The target is a DUF222 domain-containing protein from Rathayibacter, or possibly one domain of it: MGTIDACRLLADRVEALAASDPPPRALIRAVARDIAGIRGGFLGPLDLLSGGRNRIRGRGFAEPYDDDTRGQARHFAGVAGATLHLGGPLAHLLLRTVGGDAAGSADDRLTRRAVEWSRLLRRGRLPVGDAGEWIRREICDCG

The starting binder is a nanobody, numbered sequentially rather than by an antibody scheme: QVQLQESGGGLVQAGGSLRLSCAASGNTISTDTIGWYRQAPGKEREFVAAIADRDRTLYADSVKGRFTISRDNAKNTVYLQMNSLKPEDTAVYYCASAESGYWGQGTQVTVSS

All structures and binding outcomes described here are computed predictions, not measurements.

The first round mutates binder Ala98 to Trp in CDR3, where the alanine rests against target Leu46 and makes a backbone hydrogen bond to target Arg39. The mutation is predicted to leave the binder about as potent as the starting design, which remains the baseline. The pose shifts, and the tryptophan meets target Leu46, Asp47, Ser50, Gly52 and Arg53, hydrogen bonding to Asp47 and Ser50. The Arg39 bond is lost, as is some framework packing against target Phe42, Leu46 and Leu90, so gains and losses plausibly cancel.

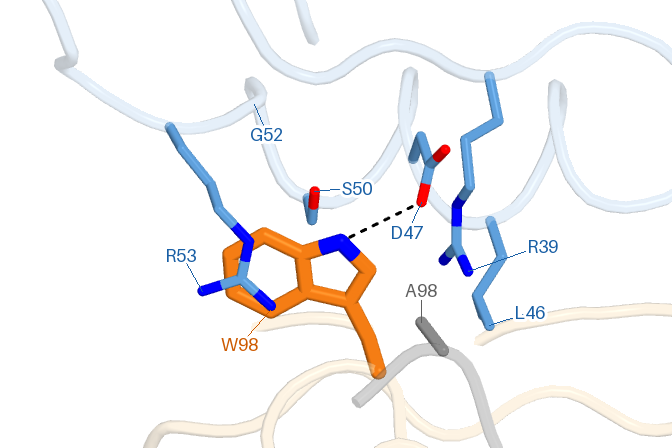
Binder Ala98 to Trp, with the old side chain in gray, the new one in orange, and target residues including Arg39, Leu46, Asp47 and Ser50 in blue. Dashes in these pictures mark polar contacts in a single prediction; some don't hold up in repeat predictions, and the text doesn't count them.

The second round combines binder Asp55 to Gly in CDR2 with Gly101 to Asp in CDR3. Asp55 has no stable partner, while Gly101 only grazes target Arg39 and Leu43. This sequence is predicted to bind far more loosely. No reliable complex emerges, so contacts cannot explain the result. A carboxylate may be poorly accommodated near target Leu43, but neither mutation is tested alone.

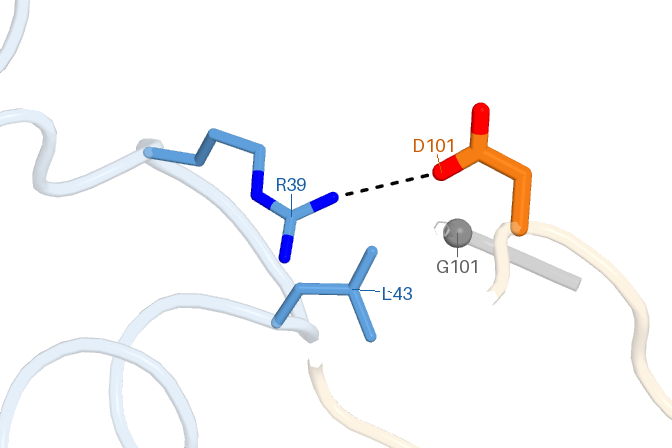
Binder Gly101 to Asp beside target Arg39 and Leu43.

The third round mutates binder Ala96 to Leu, at a CDR3 position just within reach of target Leu43 and Leu46. The modelled interaction gains strength, and the variant becomes the baseline. Leu96 packs against target Phe42, Leu43 and Leu46, suggesting that its branched side chain covers a nonpolar patch that a methyl group cannot. Elsewhere, binder Arg56 gains a hydrogen bond to the backbone of target Ser50, while binder Tyr37 and Trp103 give up their packing against target Leu46 and Leu43, respectively.

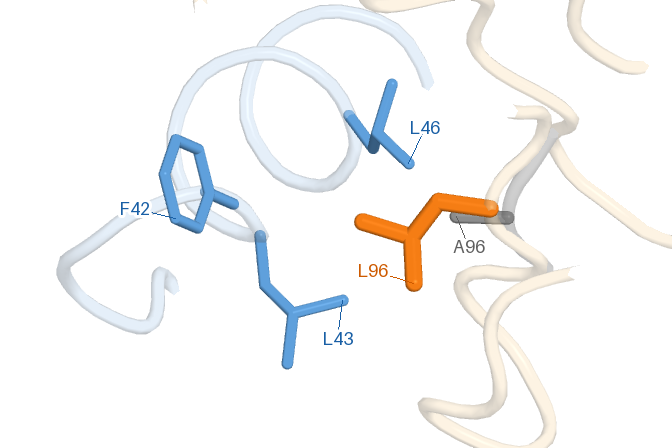
Binder Ala96 to Leu among target Phe42, Leu43 and Leu46.

The fourth round pairs binder Thr33 to His in CDR1 with Ala52 to Met in CDR2. The threonine touches target Leu46, and the alanine target Leu49. Together the mutations are expected to render the binder far less potent. The variant cannot be placed with confidence. Two larger side chains may be hard to fit against the same target helix in this baseline, although that need not count against either in another setting.

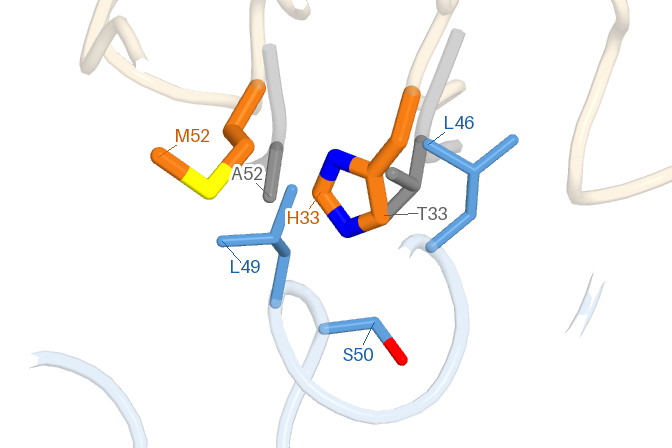
Binder Thr33 to His and Ala52 to Met near target Leu46, Leu49 and Ser50.

In the fifth round, binder Thr33 to His accompanies Leu96 to Lys. Both old residues contact target Leu46, and the leucine also covers target Phe42 and Leu43. The sequence binds much more loosely in the prediction, with no dependable pose. Burying a charged amine in a nonpolar patch is a likely cost, though the pairing leaves its share uncertain.

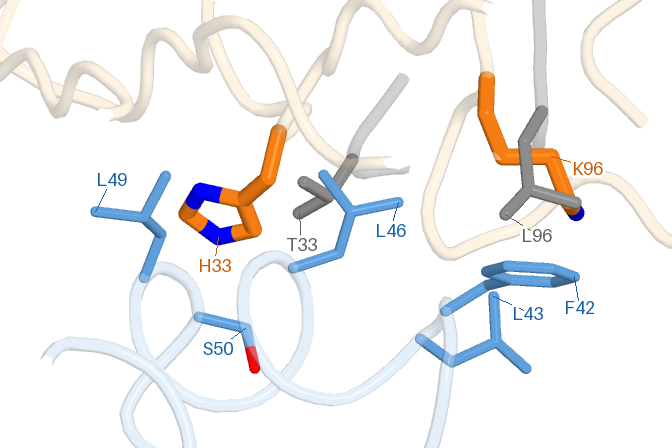
Binder Leu96 to Lys and Thr33 to His with target Phe42, Leu43, Leu46, Leu49 and Ser50.

The sixth round mutates binder Leu58 to Asp in CDR2 and Leu96 to Met. Leu58 lies against target Leu49 and Leu93, and Leu96 against target Phe42, Leu43 and Leu46. The computed interaction loses much of its strength against the baseline, and its geometry becomes uncertain. Aspartate would have to shed water to sit between two leucines, which offer no compensating bonds, but the methionine may contribute too.

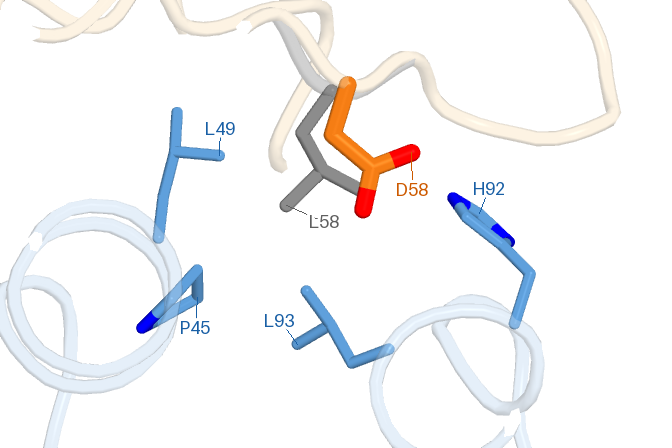
Binder Leu58 to Asp, overlaid on the baseline pose, with target Pro45, Leu49, His92 and Leu93.

The seventh round joins binder Ala52 to Met with Leu58 to Phe. Both original residues touch target Leu49, and Leu58 also reaches target Leu93. The pair is predicted to make the binder more potent and is carried forward with Leu96. Met52 stays on target Leu49, while Phe58 keeps both leucine contacts and adds target His92 and Arg96. Binder Phe47 leaves target Pro45, and binder Arg56 loses its bond to target Ser50. Broader nonpolar coverage probably outweighs these losses, although the credit cannot be divided between the mutations.

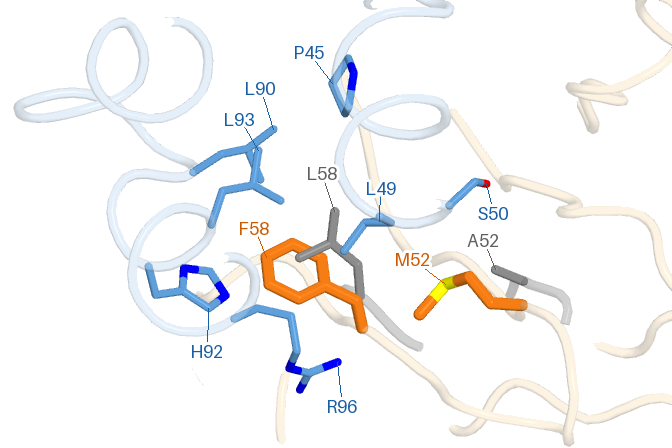
Binder Leu58 to Phe and Ala52 to Met with target residues including Leu49, His92, Leu93 and Arg96.

The eighth round mutates binder Phe58 to Tyr and Leu96 to Pro. The phenylalanine contacts target Leu49, His92, Leu93 and Arg96, and the leucine target Phe42, Leu43 and Leu46. This sequence is expected to bind more loosely. Tyr58 retains the ring's partners and adds a hydrogen bond to the backbone of target Leu93, but Pro96 reaches only target Leu43. Despite some new packing elsewhere, hydrogen bonds from binder Arg56 to target Leu49 and from binder Tyr59 to target His92 disappear. The proline's reduced coverage is a plausible cause, though it is not isolated.

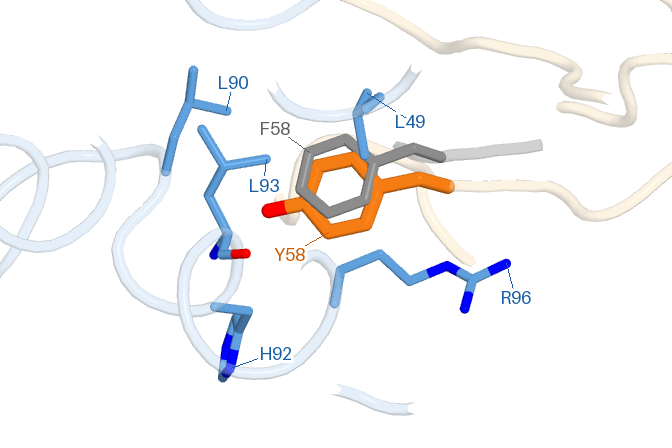
Binder Phe58 to Tyr beside target Leu49, Leu90, His92, Leu93 and Arg96.

The ninth round alters CDR3 twice, with binder Leu96 to Met and Ala98 to Leu. Leu96 sits on target Phe42, Leu43 and Leu46, while Ala98 shares Leu46 and bonds through its backbone to target Arg39. The predicted interaction is far weaker than the baseline's, and no convincing pose is found. Flexible methionine may fit less snugly, or the added leucine may crowd the loop.

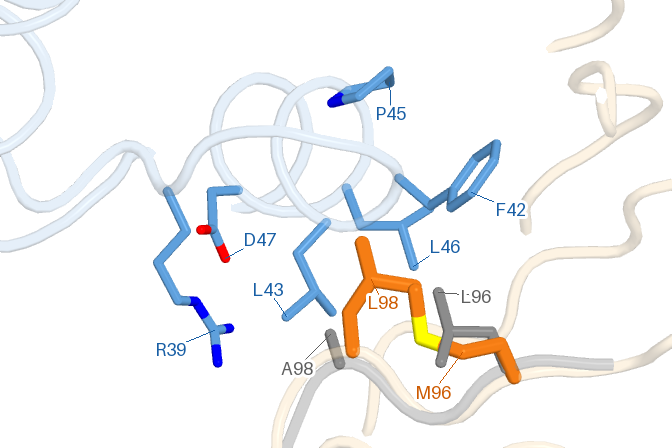
Binder Ala98 to Leu and Leu96 to Met, overlaid on the baseline pose, near target Arg39, Phe42, Leu43 and Leu46.

The tenth round tests binder Leu96 to Lys alone, replacing the side chain that covers target Phe42, Leu43 and Leu46. The mutation is computed to render the binder far less potent. No trustworthy complex remains, but here the effect belongs to one residue, supporting the inference that this patch does not tolerate a buried charge.

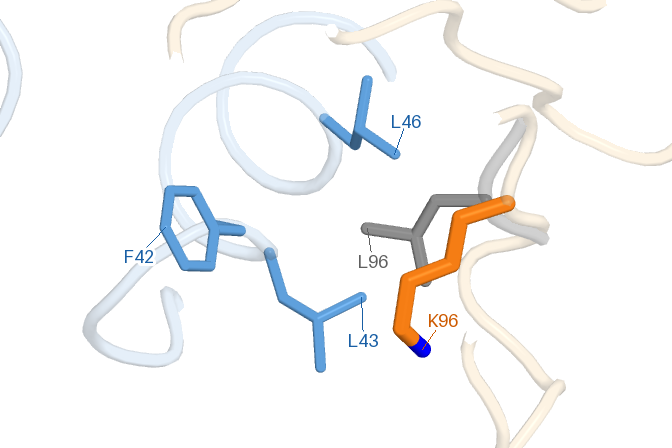
Binder Leu96 to Lys, overlaid on the baseline pose, with target Phe42, Leu43 and Leu46.

The eleventh round introduces binder Gly35 to Phe in CDR1 and Leu96 to Tyr. The glycine lightly brushes target Leu46, which the leucine contacts along with target Phe42 and Leu43. The modelled sequence binds far more loosely and has no well-defined placement. Two aromatic rings directed toward the same patch may exceed the available space.

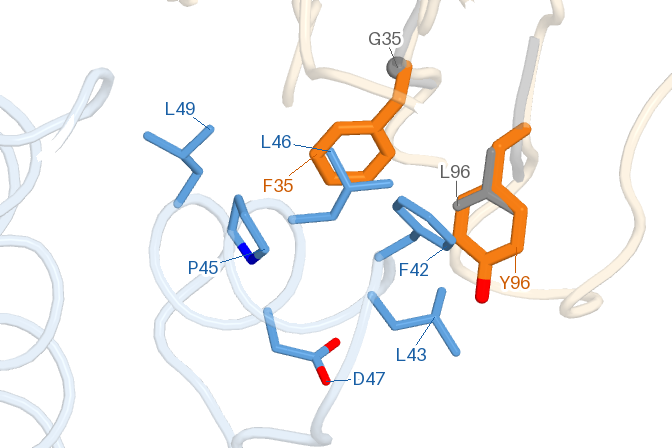
Binder Leu96 to Tyr and Gly35 to Phe, overlaid on the baseline pose, near target Phe42, Leu43, Leu46 and Leu49.

The twelfth round combines binder Thr33 to His with Asp55 to Gly. In this baseline, Thr33 touches target Leu46 and hydrogen bonds to target Ser50, while Asp55 has no lasting contact. The predicted interaction gains strength, and both mutations enter the baseline. His33 packs against target Ser50, and Gly55 still lacks a partner. Binder Phe47, Met52 and Phe58 gain contacts with target Leu49, Ser50 and Thr97, respectively. Phe58 leaves target His92, and binder Arg56 and Thr57 lose hydrogen bonds to target Leu49 and Arg96. Glycine's flexibility might let CDR2 settle beside the histidine. Both mutations appear earlier in much poorer variants, so their value seems to depend on the surrounding sequence.

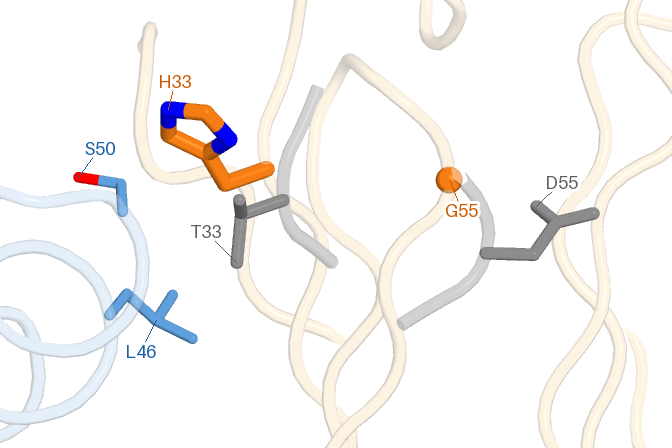
Binder Thr33 to His and Asp55 to Gly with target Leu46 and Ser50.

The thirteenth round mutates binder Phe58 to Ser, replacing the ring that lies against target Leu49, Leu93 and Thr97. The mutation is expected to make the binder less potent. Serine still touches both leucines but misses Thr97, and probably buries less nonpolar surface. Binder Arg56 regains its bond to the backbone of target Leu49, while binder Lys64 comes close to the like-charged target Arg96.

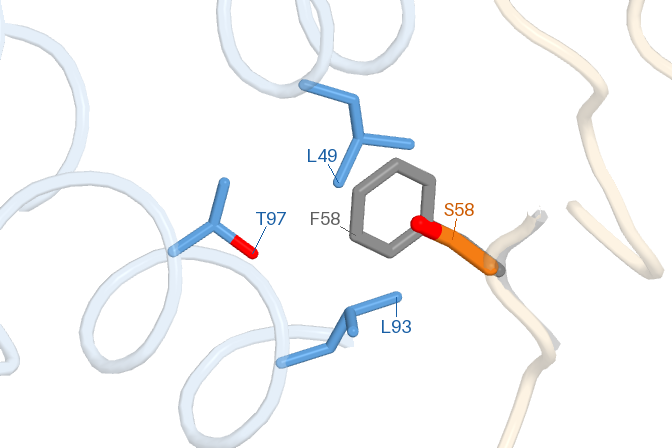
Binder Phe58 to Ser beside target Leu49, Leu93 and Thr97.

The fourteenth round pairs binder Phe58 to Gly with Tyr59 to Arg. Phe58 spans target Leu49, Leu93 and Thr97, whereas Tyr59 only skims Leu93. The sequence is predicted to bind far more loosely. Both new residues merely graze target Leu93. Binder Phe47 gains target Pro45 and Leu93, and binder Arg56 bonds to target Leu49 again, but this apparently cannot offset the missing ring and any cost of the arginine.

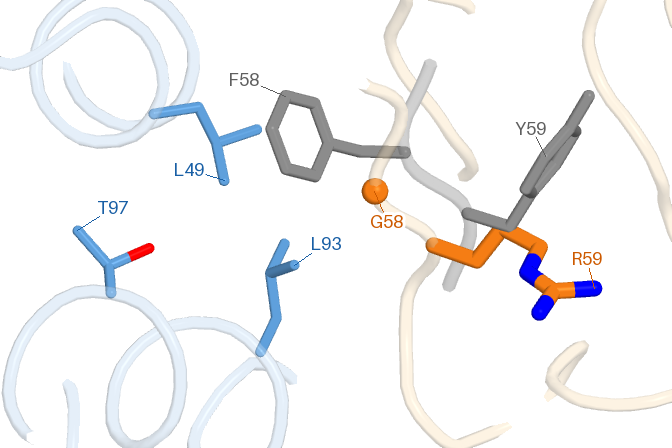
Binder Phe58 to Gly and Tyr59 to Arg near target Leu49, Leu93 and Thr97.

The fifteenth round mutates binder Phe58 to Leu, restoring the starting residue opposite target Leu49, Leu93 and Thr97. The computed interaction loses a great deal of strength, and no reliable pose results. Hydrophobicity alone therefore seems insufficient in this background, where the ring's shape and reach may matter. The contacts do not explain why leucine fares worse than serine.

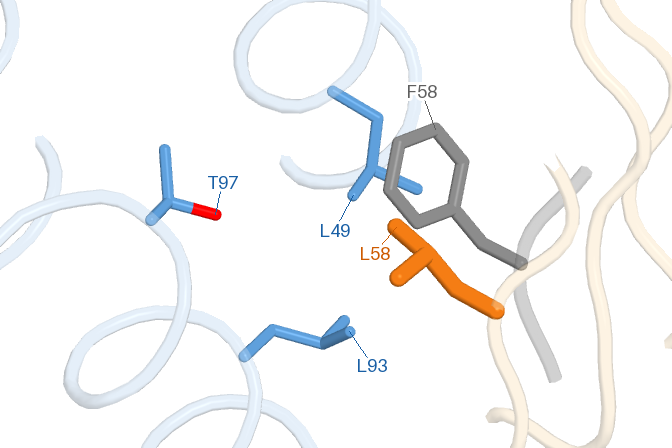
Binder Phe58 to Leu beside target Leu49, Leu93 and Thr97.

The best design is that of the twelfth round, carrying Thr33 to His, Ala52 to Met, Asp55 to Gly, Leu58 to Phe and Ala96 to Leu. Its interface is modelled with confidence, and it is predicted to bind far more strongly than the starting nanobody. Its sequence is: QVQLQESGGGLVQAGGSLRLSCAASGNTISTDHIGWYRQAPGKEREFVAAIMDRGRTFYADSVKGRFTISRDNAKNTVYLQMNSLKPEDTAVYYCLSAESGYWGQGTQVTVSS

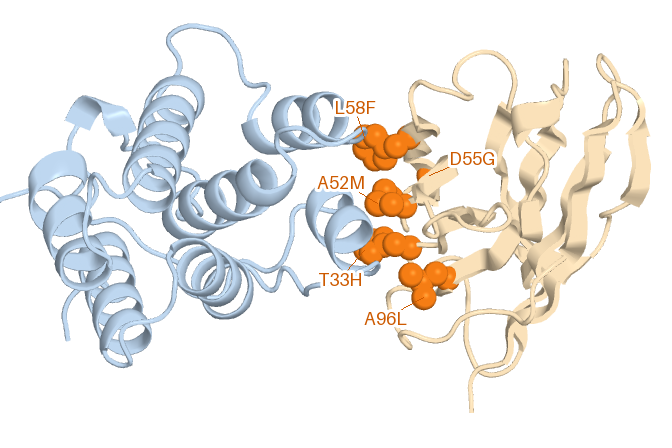
The final complex, with the target in pale blue, the binder in pale orange, and side chains that differ from the start as orange spheres.

The predictions favor a binder that covers two largely nonpolar patches with well-fitted side chains. Leucine at binder position 96 suits target Phe42, Leu43 and Leu46, and phenylalanine at position 58 suits target Leu49, Leu93 and Thr97. The framework also participates: binder Tyr37, Arg45 and Trp103 surround target Phe42, and binder Phe47 meets target Leu49 and Leu90. Alanine suffices at binder position 98, where the backbone bonds to target Arg39, while binder His33, Met52 and Gly55 are supported only in combination. The predictions disfavor lysine at position 96 and smaller replacements for Phe58. Less certainly, because the evidence comes from paired mutations, they also disfavor aspartate at position 58 or 101, proline or methionine at 96, and aromatic bulk at 35 and 96 together.